Fitting a nanobody to a YdhG-like protein

How can a small antibody domain hold a surface where aromatic rings, charged side chains and exposed backbone lie side by side? Burying a ring is usually favorable, but burying a polar group costs energy unless it finds a partner. That is the problem posed by this YdhG-like domain-containing protein from Actinomycetes. All effects described here, like the structures, come from computation and not from binding measurements.

Target sequence: MSEPETTPDTTPDTTTDTTPDAEAPGAPTTVDAYVHGFPDGPRQVLEQVHAALRRAVPGGEEKIRYGMPAIMFADRYGIHFAGWKKHVGLYPVGELDPDLEAEIAPHRAAKDTVQFFYKDPVPYDLIERVARALAARHRA

Starting nanobody: QVQLQESGGGLVQAGGSLRLSCAASGSTVSDAFMTWYRQAPGKQREWVATMIPSGTTFYASSVEGRFTLSRDNAKNTVYLQMNSLKPEDTAVYYCNLVTDEGDYWGQGTQVTVSS

Backbone model:
Amino acid sequence: MSEPETTPDTTPDTTTDTTPDAEAPGAPTTVDAYVHGFPDGPRQVLEQVHAALRRAVPGGEEKIRYGMPAIMFADRYGIHFAGWKKHVGLYPVGELDPDLEAEIAPHRAAKDTVQFFYKDPVPYDLIERVARALAARHRA
Amino acid sequence: QVQLQESGGGLVQAGGSLRLSCAASGSTVSDAFMTWYRQAPGKQREWVATMIPSGTTFYASSVEGRFTLSRDNAKNTVYLQMNSLKPEDTAVYYCNLVTDEGDYWGQGTQVTVSS
């Protein structure tokens, strides 16, 4: 919404910008730019998380939202991921069917937060299945 | 209907502090992504800080360490504590609430930081 103008049926792609802000030099504006800014180890994990989310939500809009990569399920809702020093986080991961919840439960850090540590094998197929399930719940 | 009411803006000298409030009705702040954006004259709207439903917070690099986002569920209100304010923080600050039902904005509150 930059503005009174509205992107009312869209999130603030008011955050869409085509003009760089002098106060945010180097801030990434695409998911690929964000991921490329990480060291090799974390970057490889983030690349695979990104790929898993793309498979889960084919054609989903990709953007930077809230300072982190997002793949949108619909105009107003999507899944976000962020790289941290030791892990990647996924947000939001709400209620899942019991079988899928049992698989994701070891990775939950909070009610809507899932974390995967770079030092452990990261279950990209599980991430894809989780994202697909979340997207299916929000399709109109 | 979801409504957001921002308050707490004003004039302050550089180095000072302000606390912005965003009180929500028609939706629960702990179920939403709660975000502050700001827009200075002649610039695009800039993301400042977001709290997701779990309470985890994310900050723009320009404000990290100086601004703190918090939430009072009983009052259905989020707060942005802004410390060590600089003239470049001068902007209209907007509260945004996003759920699977919608994406809602407040009217904005002016923050002016004089040098």
């Amino acid at each position: 919404m930059s503005e009174p103008e509205t992107t009312p049926d869209t999130t603030p792609d008011t955050t869409t910008d085509t003009t760089p802000d002098a106060e945010a030099p180097g801030a990434p504006t695409t998911v690929d730019a964000y991921v490329h800014g990480f060291p090799d180890g974390p970057r490889q994990v983030l690349e695979q998380v990104h790929a898993a989310l793309r498979r889960a939500v084919p054609g989903g809009e990709e953007k930077i939202r809230y300072g982190m990569p997002a793949i949108m399920f619909a105009d107003r809702y999507g899944i976000h991921f962020a790289g941290w020093k030791k892990h990647v986080g996924l947000y939001p991961v709400g209620e899942l069917d019991p079988d899928l919840e049992a698989e994701i439960a070891p990775h939950r850090a909070a009610k809507d937060t899932v974390q995967f540590f770079y030092k452990d094998p990261v279950p990209y197929d599980l991430i894809e299945r989780v994202a697909r399930a979340l997207a299916a719940r929000h399709r109109a | 209907q979801v409504q957001l009411q921002e308050s707490g803006g004003g004039l302050v000298q550089a180095g000072g502090s302000l606390r912005l409030s965003c009180a929500a009705s028609g939706s629960t702040v702990s179920d939403a992504f709660m975000t502050w954006y700001r827009q200075a004259p002649g610039k695009q709207r800039e993301w400042v800080a977001t709290m997701i439903p779990s309470g985890t917070t994310f900050y723009a690099s320009s404000v990290e360490g100086r601004f703190t986002l918090s939430r009072d569920n009983a009052k259905n209100t989020v707060y942005l504590q802004m410390n060590s304010l600089k003239p470049e923080d001068t902007a209209v600050y907007y509260c945004n609430l996003v759920t699977d039902e919608g994406d809602y904005w407040g009217q904005g509150t002016q923050v002016t930081v004089s040098s």

Numbering is sequential along each chain, not by an antibody scheme. Mutations are always in the binder, and the residues they contact are the target's. The parent is the best design so far.

What does Ser54→Lys/Phe58→Tyr/Asp103→Ala do to the starting design? In CDR2, Ser54 hydrogen-bonds to Thr113 and Phe58 lies against Met68, Trp84 and Tyr91, while Asp103 in CDR3 meets Arg76. The mutant is inferior by the score and is dropped. It has no reliable modelled placement, but losing the serine's bond or the acid beside an arginine could be costly.

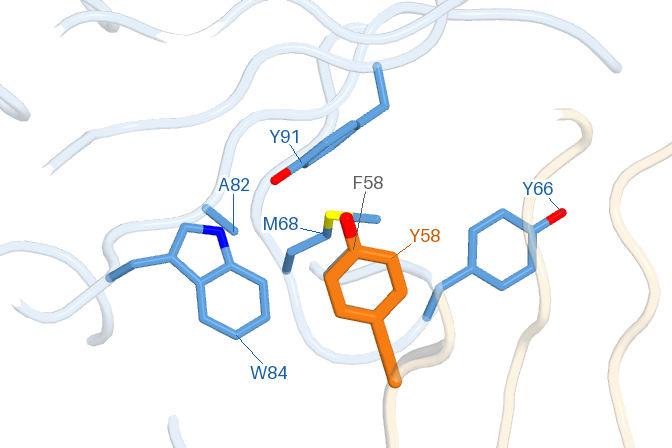
Phe58→Tyr is overlaid on the parent's pose near Met68, Trp84 and Tyr91, with the old side chain gray, the new one orange and target residues blue. Only one of the repeated predictions is pictured each time, with dashes for its possible hydrogen bonds; the description keeps to bonds found in a majority of the models.

How does Ala32→Gly/Phe58→Tyr/Asp103→Asn compare? Ala32 in CDR1 has no steady partner, and the other two positions contact the target as before. The combination is predicted to be harmful and is discarded. Its placement is again uncertain. Both mutants add a hydroxyl at 58 and remove the charge at 103, so either change could be responsible.

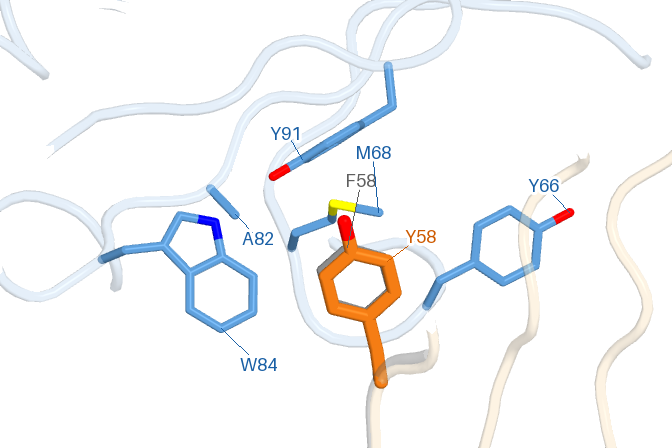
Phe58→Tyr is overlaid on the parent's pose among Tyr66, Met68, Ala82, Trp84 and Tyr91.

What follows from Pro53→Lys/Thr56→His/Thr99→Leu? Pro53 rests against Asp112, Thr56 grazes Thr113, and Thr99 brushes Arg76 and Tyr77. This mutant is predicted to bind more weakly, so the parent stays. No dependable structure shows why, though removing proline may loosen CDR2.

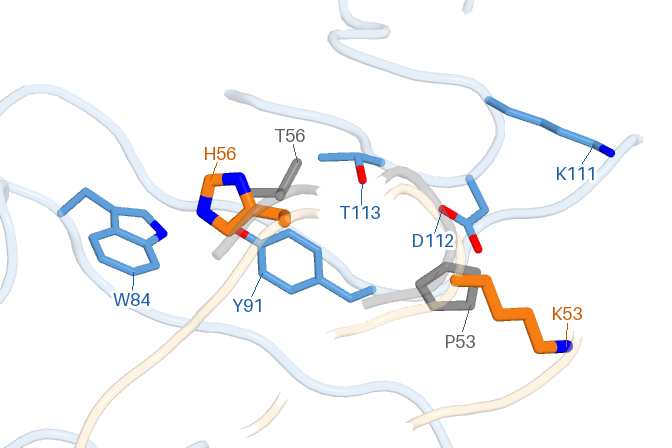
Pro53→Lys and Thr56→His are shown with Trp84, Tyr91, Lys111, Asp112 and Thr113.

What about Asp100→Val alone, at a CDR3 position touching Tyr77 and His138? It is predicted to be harmless but no better, and is not kept. The valine's contacts cannot be trusted, yet the result suggests that the acid is dispensable.

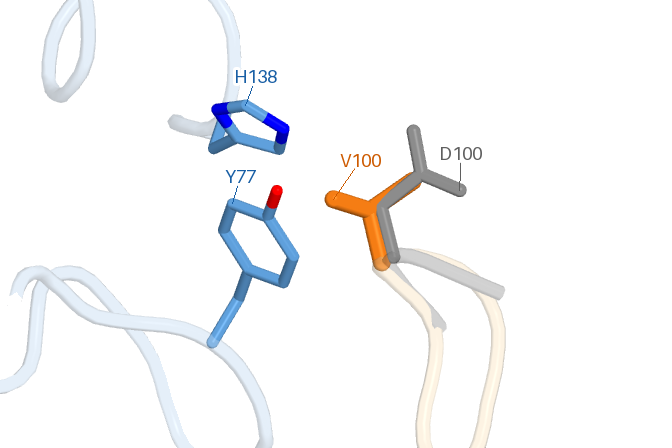
Asp100→Val is overlaid on the parent's pose beside Tyr77 and His138.

How does Thr56→Lys/Thr57→Arg/Glu101→Asp fare? Thr56 only skims Thr113, Thr57 has no steady contact, and Glu101 just reaches Arg76. The mutant is superior by the score and becomes the parent. The binder repositions, with Lys56 lying against Trp84 and Tyr91 and Arg57 hydrogen-bonding to the backbone of Asp9. Asp101 still only grazes Arg76. Lysine's long, cation-tipped chain suits aromatic faces, which may explain part of the gain.

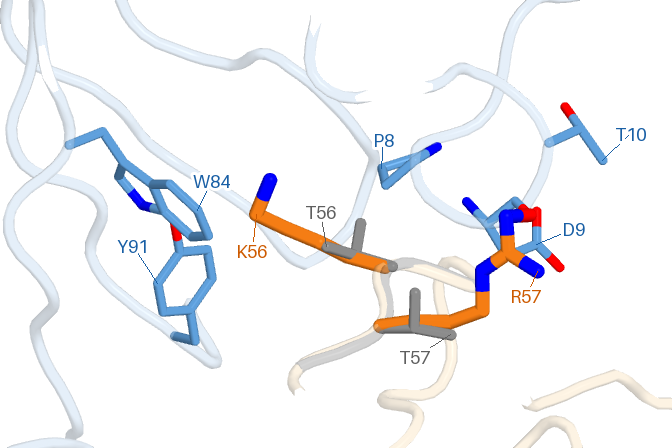
Thr56→Lys and Thr57→Arg are superimposed near Asp9, Trp84 and Tyr91.

What happens in CDR3 with Val98→Asp/Asp100→Leu? Val98 lightly touches Arg65, Tyr66 and Arg76, while Asp100 contacts Tyr77 and now hydrogen-bonds to His138. The pair is predicted to be helpful and is carried forward. In an adjusted pose, Asp98 forms salt bridges with Arg65 and Arg76 and a hydrogen bond to Tyr66, while Leu100 skims Arg76, Tyr77, Pro92 and Gly94. The binder's Thr99 backbone also bonds to Arg76. Moving the acid between two arginines plausibly helps, though neither mutation is tested alone.

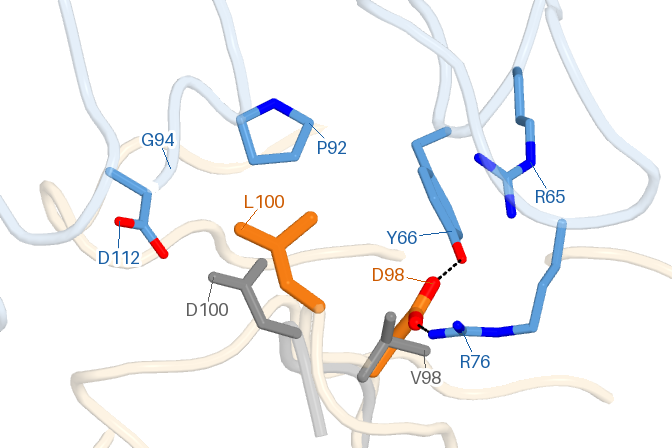
Val98→Asp and Asp100→Leu are superimposed near Arg65, Tyr66, Arg76, Pro92 and Gly94.

What is the effect of Ser54→Phe/Tyr59→His? Ser54 now sits at the fringe of Ala110 and Thr113, and Tyr59 grazes Thr18. Binding is predicted to be much weaker, and the mutant is rejected. The binder moves, Phe54 presses against Ala109, Ala110 and Thr113, and His59 brushes Thr19. The added contact does not explain the loss, although a bulky ring might displace the loop.

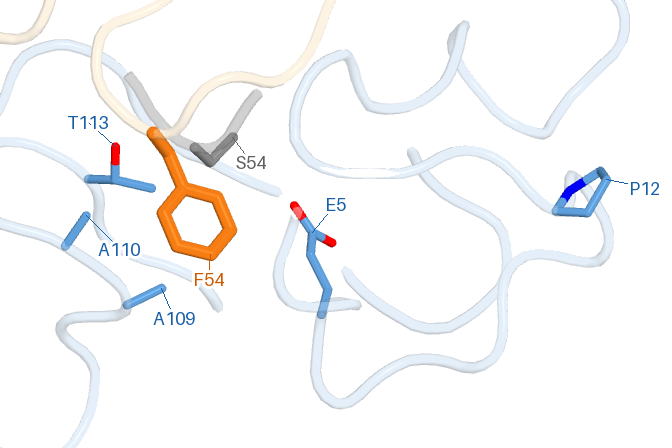
Ser54→Phe is shown with Ala109, Ala110 and Thr113.

Where does Phe58→Met/Asp98→Ile/Gly102→Ser lead? Phe58 contacts Pro20, Met68, Ala82 and Trp84, Asp98 holds both arginines and Tyr66, and Gly102 grazes Arg76. The mutant is predicted to bind more tightly and takes over as parent. Met58 lies against Trp84, Ile98 trades the salt bridges for nonpolar contact with Tyr66, and Ser102 stays peripheral. As the binder reseats, its Phe33, Thr35 and Thr50 lose their packing against Tyr66, but its Tyr37, Trp47 and Thr50 all hydrogen-bond to that residue's backbone. These bonds may outweigh the salt bridges, which are often worth little when exposed to water.

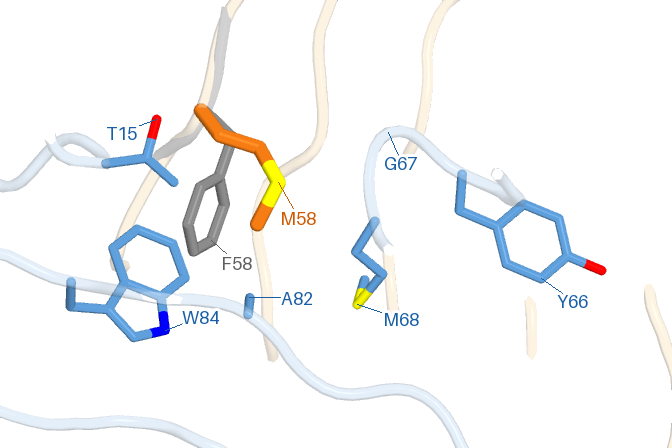
Phe58→Met is superimposed near Tyr66, Met68, Ala82 and Trp84.

What comes of Asp31→Glu/Phe33→Ser/Lys56→Tyr? In CDR1, Asp31 meets Lys111 and Phe33 covers Met68 and Tyr91, while Lys56 lies along Trp84 and His87. The set is predicted to be very harmful and is abandoned. No trustworthy placement emerges, but serine is probably too small to replace the ring's nonpolar surface.

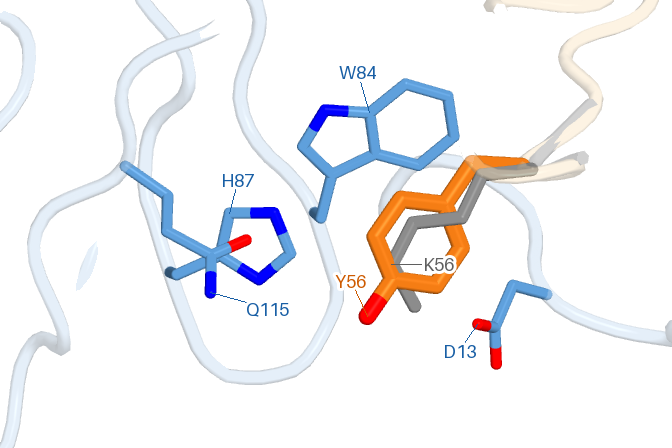
Lys56→Tyr is overlaid on the parent's pose near Asp13, Trp84 and His87.

And Phe33→Ser/Leu100→Phe? Besides Phe33's contacts with Met68 and Tyr91, this alters a leucine now settled against Pro92, Gly94 and Asp112. The mutant is far inferior by the score, leaving the parent in place. In a shifted pose, Ser33 has no steady partner and Phe100 makes only glancing contacts. Both positions seem to lose their fit, and a new salt bridge from the binder's Asp31 to Lys111 does not compensate.

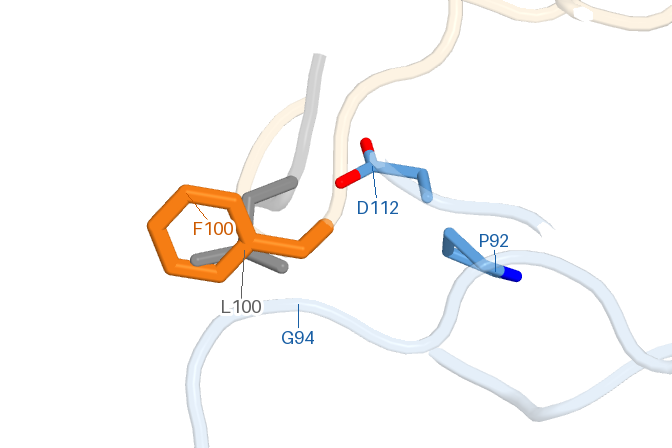
Leu100→Phe is shown with Pro92, Gly94 and Asp112.

How does Lys56→Ser/Leu100→Lys perform? Lys56 spans Trp84 and His87, and Leu100 spans Pro92, Gly94 and Asp112. Weaker binding is predicted, so neither mutation is retained. The binder moves, leaving Ser56 with only Trp84 and Lys100 with only Pro92. Reduced coverage at both sites is a likely cause.

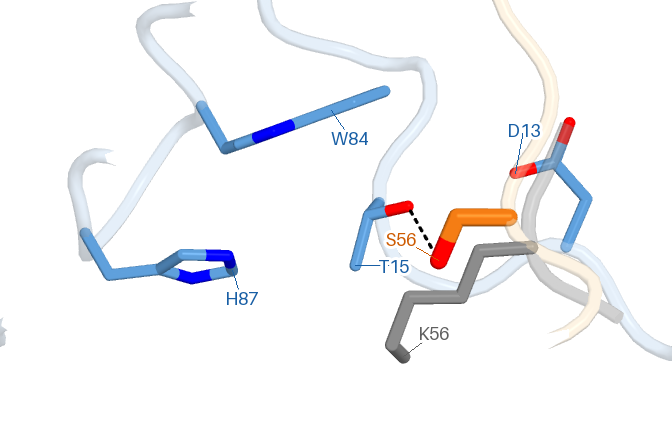
Lys56→Ser is shown with Asp13, Trp84 and His87.

Does Pro53→Ala matter, with the proline now against Thr113? It is predicted to be roughly neutral and is not adopted. Ala53 skims Ala110, Lys111 and Thr113, and a backbone hydrogen bond between the binder's Arg71 and the target's Asp9 disappears as the pose changes. Neither that bond nor the proline ring appears essential.

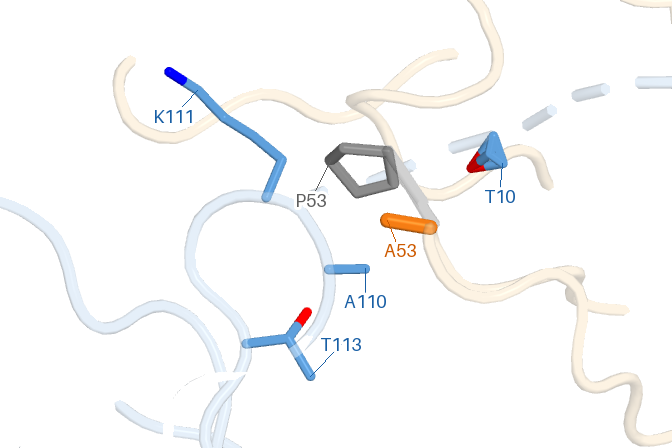
Pro53→Ala is shown with Ala110, Lys111 and Thr113.

What does Asp101→Ile do, where the aspartate rests against Tyr77? The mutant is inferior by the score and is set aside. Ile101 bonds to Tyr77 through its backbone, while the binder shifts and loses the link from its Arg71 to Asp9. The contacts give no clear explanation, but a small polar side chain may suit this spot better than a branched, greasy one.

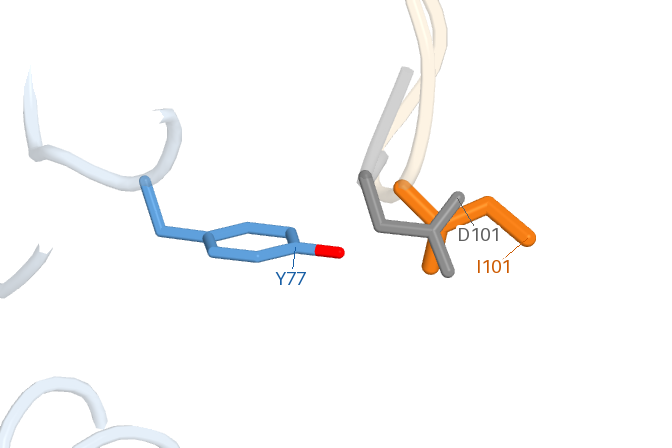
Asp101→Ile is shown beside Tyr77.

What results from Phe33→Pro/Leu100→Asn/Asp101→Trp? The old residues contact Met68 and Tyr91, the surface around Pro92, and Tyr77, respectively. The mutant is predicted to bind far more weakly and goes no further. Yet in its altered pose Pro33 keeps both partners, Asn100 hydrogen-bonds to the backbones of Pro92 and Gly94, and Trp101 reaches Arg137. Strain from proline or the cost of stripping water from asparagine might outweigh these contacts.

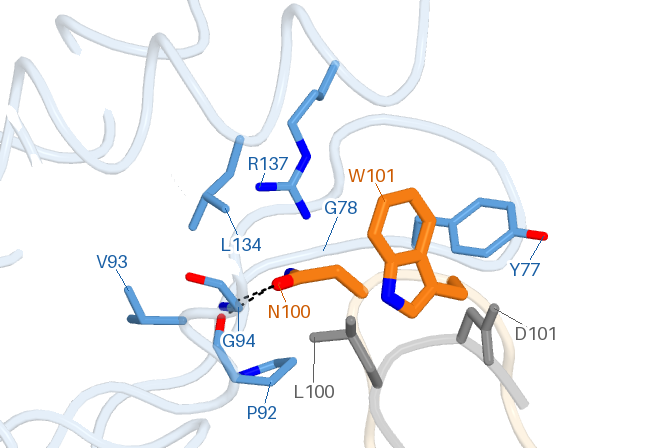
Leu100→Asn and Asp101→Trp are shown with Tyr77, Pro92, Gly94 and Arg137.

What if Met58→Phe alone restores the original ring where methionine touches Trp84? This is predicted to be strongly harmful, and methionine stays. Phe58 contacts Met68, Trp84 and Tyr91, but the binder shifts and its Tyr37 and Trp47 lose their bonds to the Tyr66 backbone. The rigid ring apparently prevents the seating that flexible methionine allows, even though it touches more residues.

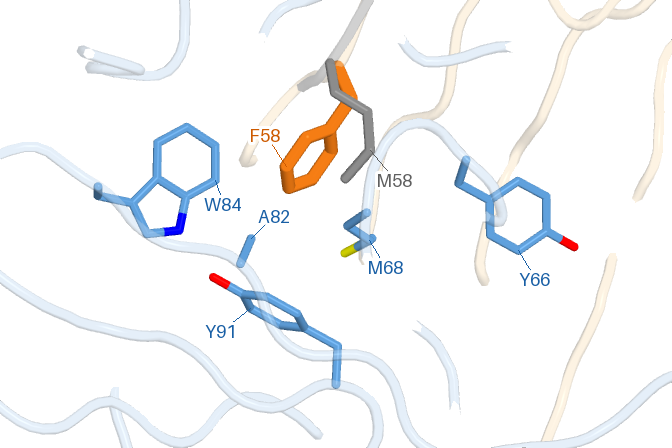
Met58→Phe is superimposed near Tyr66, Met68, Trp84 and Tyr91.

What does Phe33→Met do to the contact with Met68 and Tyr91? The mutation is predicted to be helpful and gives a new parent. Met33 lies against Tyr66 and Tyr91, and the binder's Thr35 regains contact with Tyr66, although its Arg71 lets go of Asp9 as the pose adjusts. A flexible nonpolar chain probably fits between the two tyrosines better than a ring does.

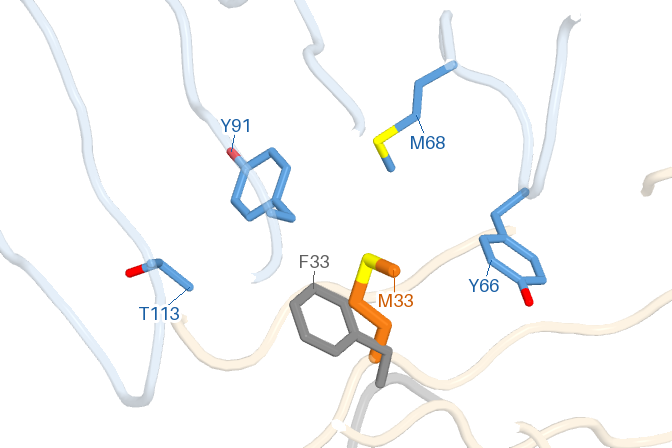
Phe33→Met is shown with Tyr66, Met68 and Tyr91.

How does Asp31→Ser/Thr50→Asn/Pro53→Ile turn out? Asp31 meets Lys111, Thr50 bonds to the Tyr66 backbone, and Pro53 brushes Ala110, Lys111 and Thr113. The score places this mutant far below the parent, which is kept. With no credible placement the cause is uncertain, but disturbing the bond to Tyr66 or removing the acid near Lys111 could contribute.

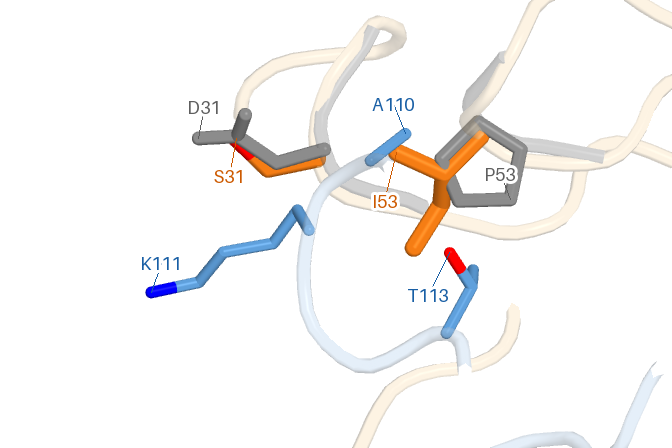
Asp31→Ser and Pro53→Ile are overlaid on the parent's pose near Ala110, Lys111 and Thr113.

What about Arg57→Thr/Met58→Phe? Arg57 grazes Asp9, Asp13 and Trp84, while Met58 contacts Met68 and Trp84. Much weaker binding is predicted, and the mutant is discarded. It cannot be placed reliably. The result agrees with the earlier penalty for Phe58, leaving the arginine's own contribution unknown.

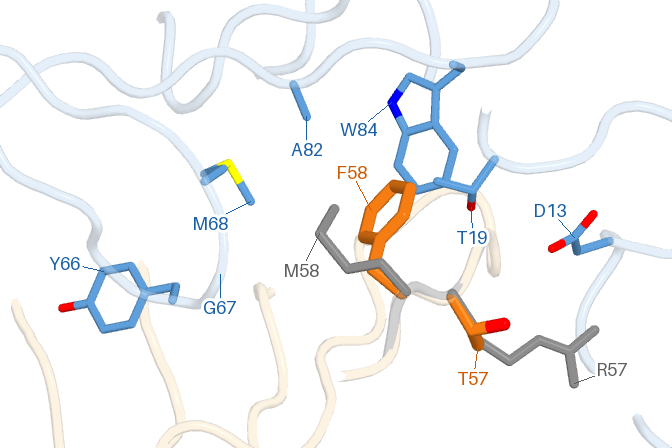
Arg57→Thr and Met58→Phe are overlaid on the parent's pose near Asp13, Tyr66, Met68 and Trp84.

The best design overall is the Phe33→Met mutant, which also carries Lys56, Arg57, Met58, Ile98, Leu100, Asp101 and Ser102. It is far superior to the start by the score, and its interface is predicted with confidence.

Final nanobody: QVQLQESGGGLVQAGGSLRLSCAASGSTVSDAMMTWYRQAPGKQREWVATMIPSGKRMYASSVEGRFTLSRDNAKNTVYLQMNSLKPEDTAVYYCNLITLDSDYWGQGTQVTVSS

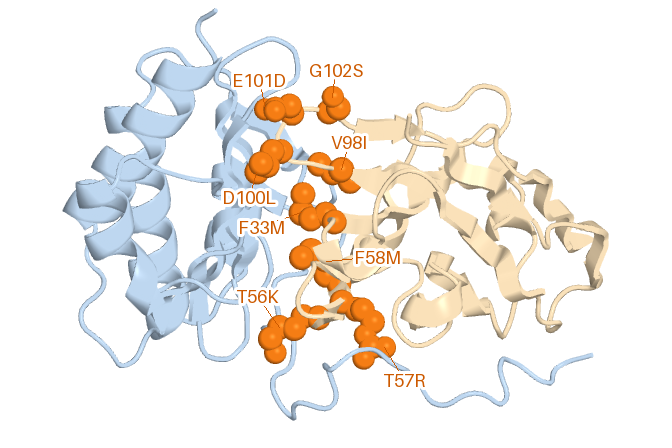
The final complex shows the target in pale blue and the binder in pale orange, with side chains that differ from the start as orange spheres.

The predictions favor a binder built around the target's Tyr66. The binder's Tyr37, Trp47 and Thr50 hydrogen-bond to its backbone, Asp103 adds another bond to this tyrosine, and Met33, Thr35 and Ile98 fit against it. Single mutations support flexible methionine over phenylalanine at 33 and 58, facing the target's Tyr66, Met68, Trp84 and Tyr91, and aspartate over isoleucine at 101, beside Tyr77. With less certainty, the predictions favor a long lysine at 56 along Trp84 and His87, and leucine at 100 against Pro92 and Gly94.

The clearest thing to avoid is a ring at 58. Serine or proline at 33, bulky residues at 54, and aromatic or polar replacements for Leu100 are also suspect, though they appear only in combinations. Extra contacts and salt bridges seem to matter less here than side chains that let the binder seat against Tyr66.